Scientist: The target is a thioesterase from a Chloroflexota bacterium, with this sequence: MSVEVGMQTSWQKQVDAEMTADRWGNKGVMVLATPTLVGLLEGTAVRAIADHLEPGWATVGTHIDLRHLKATPVGDTLTLMAEVTAVDGRRVTFHVKAEDSTGVAGEGTHERVVIELARFLQRVGPTG

The starting binder is an antibody Fv: VH: EVQLVQSGAEVKKPGESLKISCKGSGYTFTFYRMHWVRQAPGQRLEWMGSINTTTGTPAYNQKFKDRFVFSLDTSVSTAYLQISSLKAEDTAVYYCARDERGAMAYWGQGTTVTVSS VL: DIQMTQSPSSVSASVGDRVTITCSASQGEFNLLNWYQQKPGKAPKLLIYHASSLESGVPSRFSGSGSGTDFTLTISSLQPEDFATYYCQYQEGIPFTFGGGTKLEIK

Predicted starting complex, target first:
Amino acid sequence: MSVEVGMQTSWQKQVDAEMTADRWGNKGVMVLATPTLVGLLEGTAVRAIADHLEPGWATVGTHIDLRHLKATPVGDTLTLMAEVTAVDGRRVTFHVKAEDSTGVAGEGTHERVVIELARFLQRVGPTG
Amino acid sequence: EVQLVQSGAEVKKPGESLKISCKGSGYTFTFYRMHWVRQAPGQRLEWMGSINTTTGTPAYNQKFKDRFVFSLDTSVSTAYLQISSLKAEDTAVYYCARDERGAMAYWGQGTTVTVSS
Amino acid sequence: DIQMTQSPSSVSASVGDRVTITCSASQGEFNLLNWYQQKPGKAPKLLIYHASSLESGVPSRFSGSGSGTDFTLTISSLQPEDFATYYCQYQEGIPFTFGGGTKLEIK
């Protein structure tokens, strides 16, 4: 497996009503929810290195430190970005960022661990 | 080392056009939004707008939406500010600045533009 | 548009003095208030971001405080190299307005 510093990806997602704080129990707050943004940025980090993992290997998240810097309304488009900034054995560190039409909406760091999926699931599974 | 290097000073006449460049180095150019900031002689800093360097999509201060165009050439890690139909009041120093976490952490050296008849 | 009121417009002080500069925004929720120092003929330099976070390499005599719409930059013990103009800037909604500046002169 050849996960290296500088691996990166970006993609776009339009904010819809399912992505809002309202859907997280904060009734009537029709802007992008912080937990949704966290999930989108975690997924972006996964995308950034997916093609550099062998079949049967994956990553699991272990840390996220994110500032959600502004409210993004329904209908605006996010640019979601992740870049590998460090690799220490099987631990991979990312810089993650989201921008909307007016500027930076969120930015932070994320850590993931490369795992062999079958062995990992056997170790954590209730039947093992 | 992060560096932003701008094109040199310009002396122009009213009605002409110009294009200021801002070349970024020492970082992944397309990961960081680029701002443009103007400072007329003796005046405060004035935010003109910014550009998403991943998509090329600008966000303008409404004051500057008419004659000012932001653009990119990502193959050479460069942002551009184009000003058309120059007026005497466009005389200023123009800065590019790289965004980091909602702040302008790195600045170009500035490009002095003088518009005089 | 967010209006930024910065005061004083100028201040004259002695080396060793404590200097306080204030900045008020007409609206804002998220403390995205940044402070910049600009010396004559030079580009601005970021000092404080997000109201109170000290930028790397900035001396600890600089500090920022405040929340919502009212913010303060403090220099705890003024040094000769602190002669400059200081700007606040709120970066929550466009346009990202700068304050009018505070010119600090050392006696």

Where do they meet?

Colleague: Mostly on the target's strands, around T79, M81, H95, E99 and E107, which face the heavy chain. The light chain reaches target loop residues L69, K70 and T102. Numbering is sequential along each chain, not by an antibody scheme. All structures and binding effects here are computed, and only experiments could confirm them.

Scientist: What does heavy Y32->W, in CDR-H1, do in the first round?

Colleague: It ranks better and becomes the parent sequence, the design that edits build on. Tyrosine lies against target H95 and hydrogen-bonds to it, while tryptophan keeps the contact without the bond. A broader ring may matter more here than the hydroxyl.

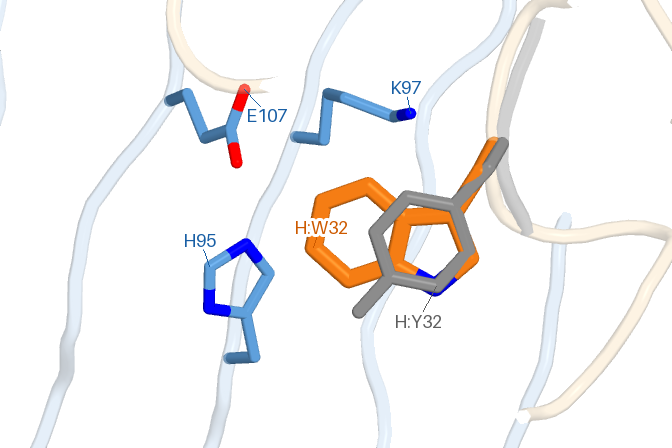
Heavy Y32->W is shown with the old side chain gray, the new one orange, and target H95, K97 and E107 blue. Each close-up shows one of several predicted models, with close polar atoms joined by dashes; the text goes by what most predictions agree on, which may be fewer bonds.

Scientist: And heavy E100->Y, in CDR-H3?

Colleague: That ranks far worse. The glutamate sits near target E107, so removing a like charge might seem helpful, but the tyrosine variant cannot be placed reliably on the target. The ring may not fit, though there are no contacts to confirm that.

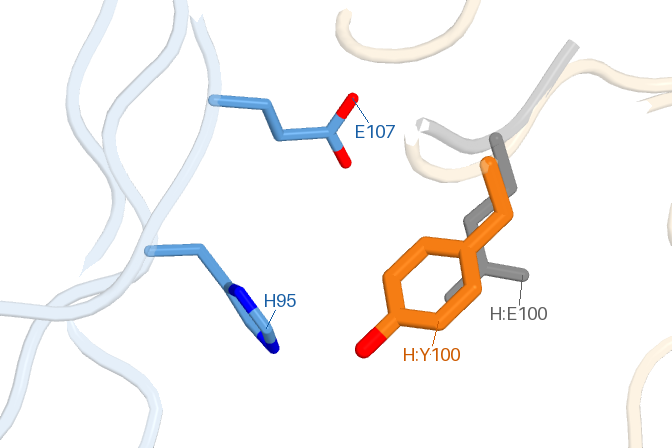
Heavy E100->Y appears with target H95 and E107.

Scientist: How does heavy T54->V fare in CDR-H2?

Colleague: It is computed to be favorable and joins the parent sequence. Threonine rests against target T79, whereas valine also reaches S10 and M81. Swapping a hydroxyl for a methyl at nearly the same size probably suits the nonpolar surface of that methionine.

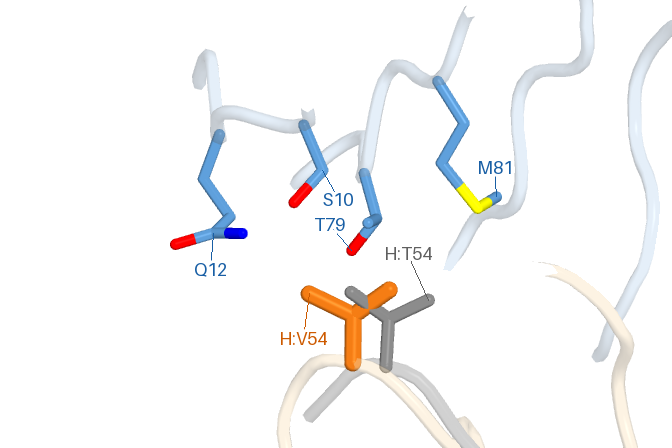
Heavy T54->V is drawn with target S10, Q12, T79 and M81.

Scientist: What about its neighbor, heavy T53->P?

Colleague: The ranking hardly moves, so the parent sequence stays. Threonine has no consistent target contact, while proline meets target E99. Heavy W32 also gains contact with target K97, and heavy A59 with target T102, yet these additions bring no clear predicted benefit.

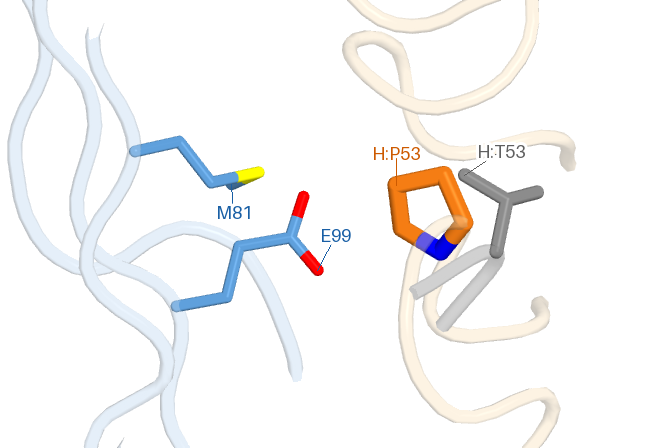
Heavy T53->P is shown with target M81 and E99.

Scientist: In the same loop, what happens with heavy N52->H?

Colleague: It ranks much lower. Asparagine hydrogen-bonds to target T79, and with histidine no dependable binding arrangement emerges. I infer that the compact amide fits a geometry the larger ring cannot match.

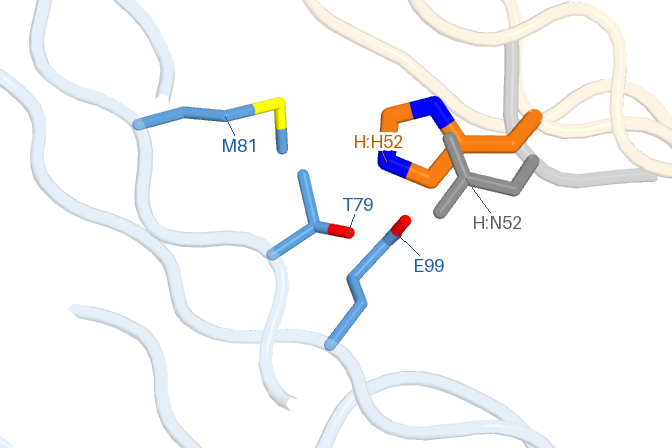
Heavy N52->H appears alongside target T79, M81 and E99.

Scientist: What does light I94->T do in CDR-L3?

Colleague: It ranks worse, so isoleucine stays. Isoleucine sits against target T102, which threonine only grazes. The shorter, more polar side chain seems to cover that loop less well.

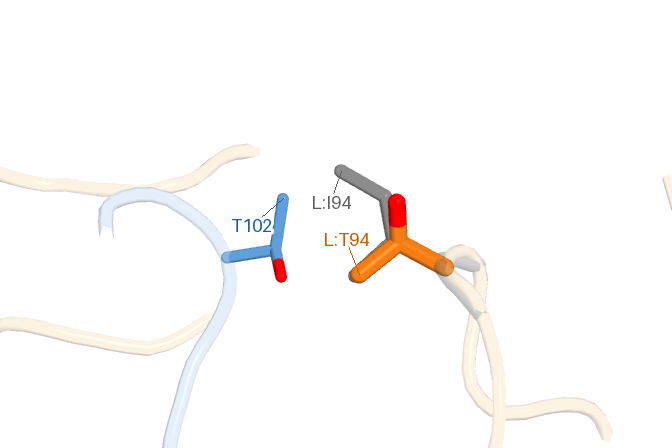
Light I94->T is drawn with target T102.

Scientist: How about heavy F31->Y + heavy R33->Y, both in CDR-H1?

Colleague: The pair is computed to be strongly unfavorable. Heavy F31 nestles among target M81, A82, E83, H95 and K97, with a backbone hydrogen bond to K97. Heavy R33 forms a salt bridge with target E99 and touches G103. The variant has no trustworthy placement, and this round cannot separate the added hydroxyl from the lost charge.

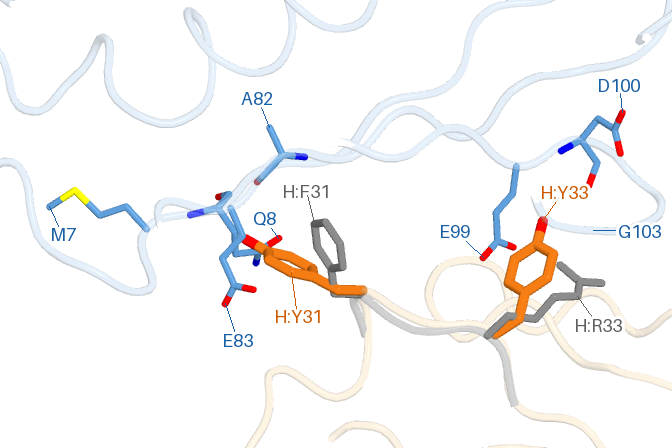
Heavy F31->Y + heavy R33->Y is overlaid on the parent's pose, with target residues including A82, E83, E99 and G103.

Scientist: And heavy F31->E by itself?

Colleague: It ranks far lower. The antibody adopts a different pose, in which the glutamate merely brushes target Q14. The phenyl ring probably anchors the original arrangement by spanning neighboring strands, a job poorly suited to a flexible, charged side chain.

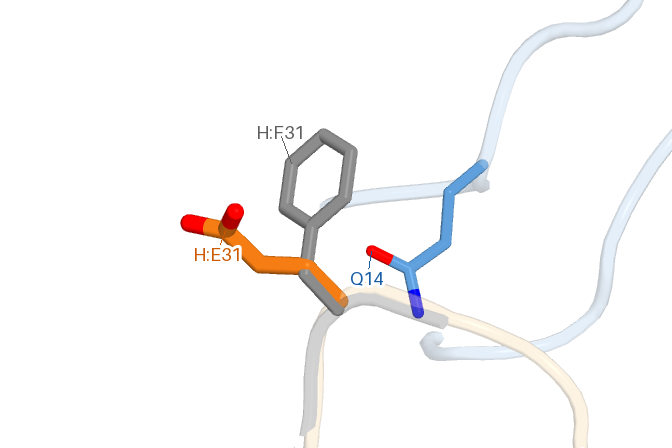
Heavy F31->E is shown with target Q14, with the old binder overlaid on the new pose.

Scientist: Back in CDR-H2, what comes of heavy T55->L?

Colleague: It ranks about level and is not kept. Threonine skims target Q12 and T79, and leucine makes fuller contact with Q12. A larger hydrophobic group may gain little against a polar glutamine.

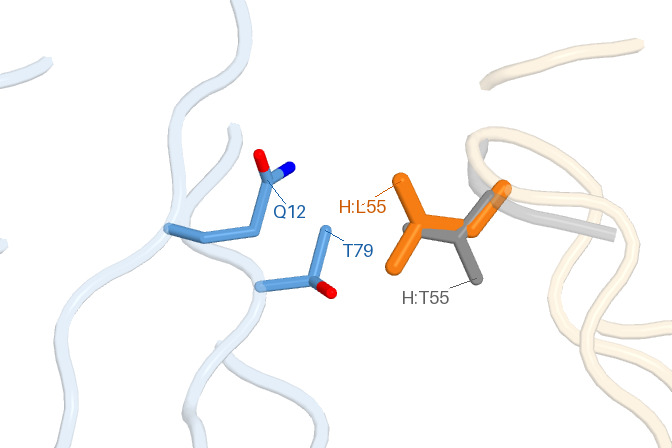
Heavy T55->L appears with target Q12 and T79.

Scientist: What about heavy T28->R + light I94->T?

Colleague: Together they rank worse. In CDR-H1, arginine replaces threonine's hydrogen bond to target E83 with a salt bridge, lies along Q8 and bonds to the backbone of G6. But light T94 again scarcely reaches target T102, heavy V54 loses target S10, and heavy E100 is no longer close to target E107. The light edit is unfavorable alone, so we can say only that arginine does not rescue it.

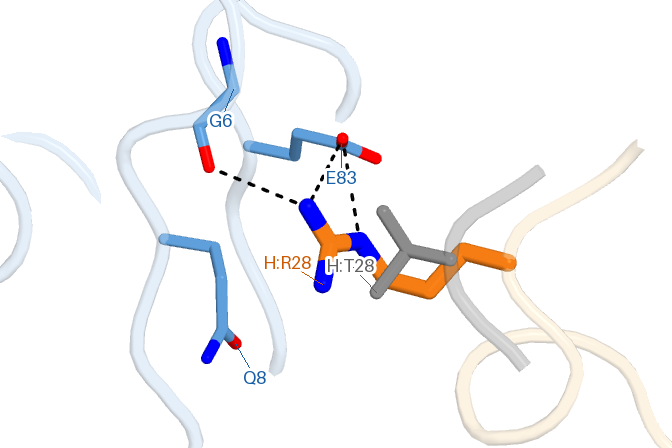
Heavy T28->R is drawn with target G6, Q8 and E83.

Scientist: How does the round with heavy V54->T + heavy E100->N go?

Colleague: That variant ranks much worse. Returning to threonine gives up target S10 and M81, leaving T79. Asparagine removes the like charge near target E107 but makes only glancing contact there. Undoing the valine plausibly costs something, though the asparagine's share is not isolated.

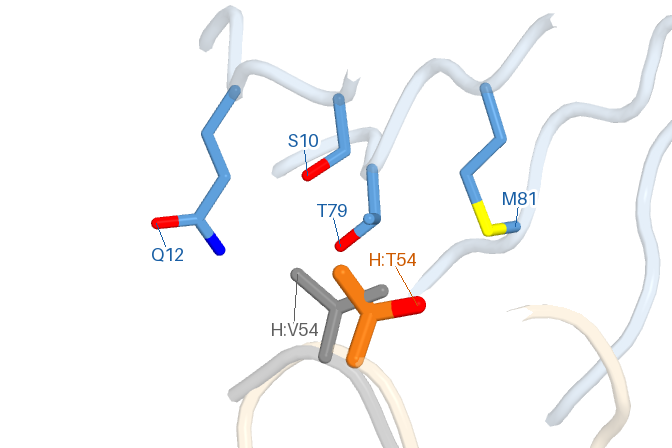
Heavy V54->T is shown with target S10, Q12, T79 and M81.

Scientist: And heavy T53->P + heavy R101->Y?

Colleague: This ranks higher, and both edits enter the parent sequence. In CDR-H3, tyrosine keeps arginine's backbone hydrogen bond to target E107 and settles against R67, H95, E107 and G108. Proline only skims target M81 and E99. Elsewhere, heavy R33 gains target V104, heavy A59 gains target T102, and heavy E100 no longer sits near target E107. Since proline alone makes little difference, the ring's broad contact is the likelier cause, although the two may cooperate.

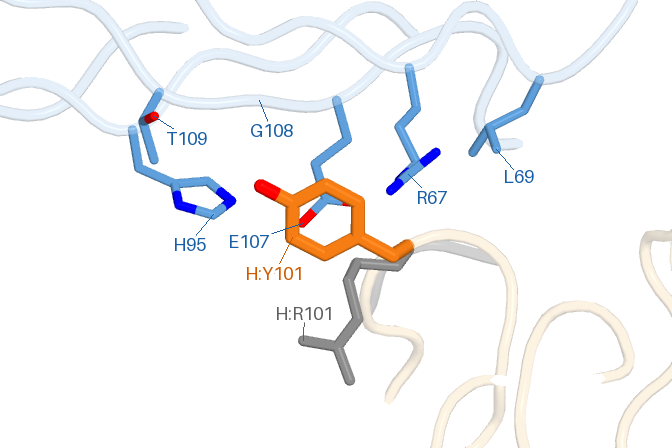
Heavy R101->Y appears with target R67, L69, H95, E107, G108 and T109.

Scientist: What does heavy R33->Y do on its own?

Colleague: It is computed to be highly unfavorable. Arginine lies against target E99, G103 and V104, pairing its charge with E99. Tyrosine cannot form that salt bridge, and the modelled complex becomes uncertain. The charge pair therefore looks central, though arginine's reach may matter too.

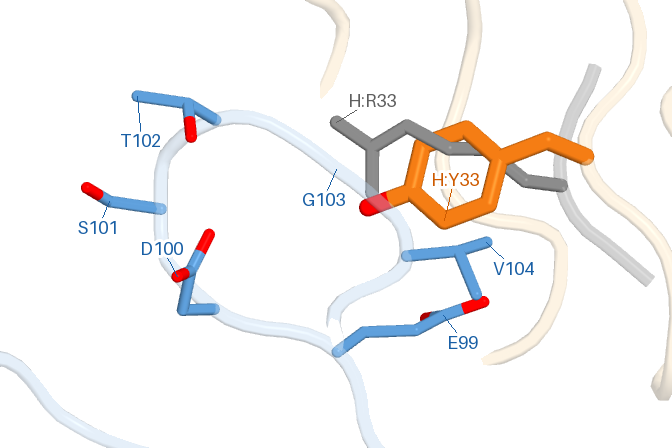
Heavy R33->Y is drawn with target residues E99 through V104.

Scientist: What about heavy A59->Q + heavy G102->F, in CDR-H2 and CDR-H3?

Colleague: They rank far worse. Glutamine keeps alanine's contact with target T102 and adds a hydrogen bond to its backbone. Where glycine just grazes target L69 and E107, phenylalanine presses against L69, V104 and A105. Light F30 also gains target L69. However, heavy R33 loses target V104, and light I94 loses target T102. Added bulk may displace those contacts, but neither edit can be blamed alone.

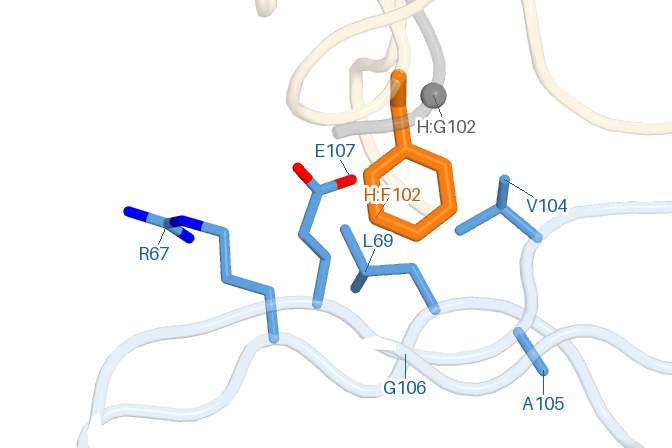
Heavy G102->F is shown with target R67, L69 and V104 through E107.

Scientist: How does heavy T28->K + light I94->N compare?

Colleague: It ranks lower than the parent sequence. Lysine touches target G6, Q8 and E83 but lacks threonine's hydrogen bond to E83, while asparagine loses isoleucine's hold on target T102. This fits a preference for a hydrophobic residue at light 94, although either edit could contribute.

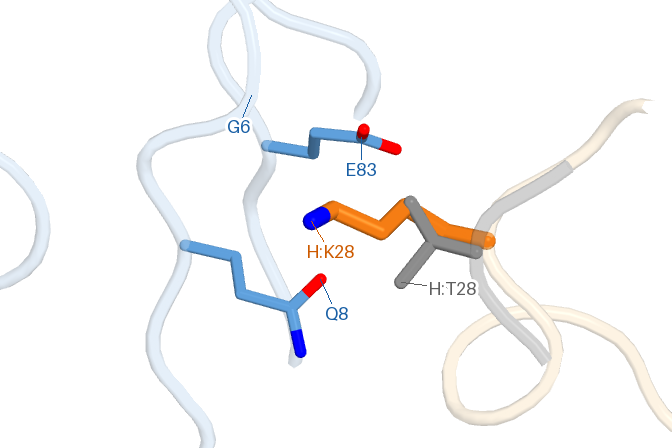
Heavy T28->K appears with target G6, Q8 and E83.

Scientist: And heavy A59->R alone?

Colleague: That ranks much lower. Arginine trades alanine's contact with target T102 for a hydrogen bond to the backbone of S101. Once more, heavy R33 loses target V104 and light I94 loses target T102. The same losses in the glutamine variant suggest that long side chains here crowd this target loop.

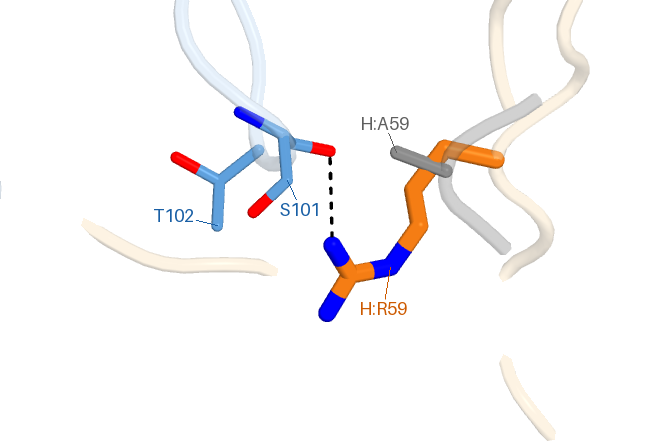
Heavy A59->R is drawn with target S101 and T102.

Scientist: Which design comes out best overall?

Colleague: The one carrying heavy Y32->W + T53->P + T54->V + R101->Y, with the light chain unchanged. It ranks far better than the start, and its interface is predicted with confidence. Its sequence is: VH: EVQLVQSGAEVKKPGESLKISCKGSGYTFTFWRMHWVRQAPGQRLEWMGSINPVTGTPAYNQKFKDRFVFSLDTSVSTAYLQISSLKAEDTAVYYCARDEYGAMAYWGQGTTVTVSS VL: DIQMTQSPSSVSASVGDRVTITCSASQGEFNLLNWYQQKPGKAPKLLIYHASSLESGVPSRFSGSGSGTDFTLTISSLQPEDFATYYCQYQEGIPFTFGGGTKLEIK

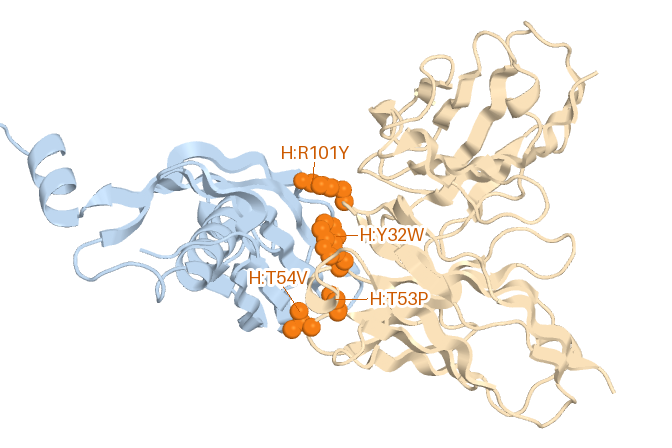
The whole final complex shows the target in pale blue and the binder in pale orange, with side chains that differ from the start as orange spheres.

Scientist: So what does this target want from a binder?

Colleague: The predictions favor aromatic rings around target H95, supplied by heavy F31, W32 and probably Y101, and a compact nonpolar heavy V54 beside target M81. They favor keeping two polar pairings, heavy R33 with target E99 and heavy N52 with target T79. At target T102, they prefer a small heavy A59 and a hydrophobic light I94.

They disfavor glutamate at heavy 31, tyrosine at heavy 33 or 100, histidine at heavy 52, long side chains at heavy 59 and polar ones at light 94. Here, a new hydrogen bond or salt bridge is not predicted to pay when existing close contacts are lost along with it.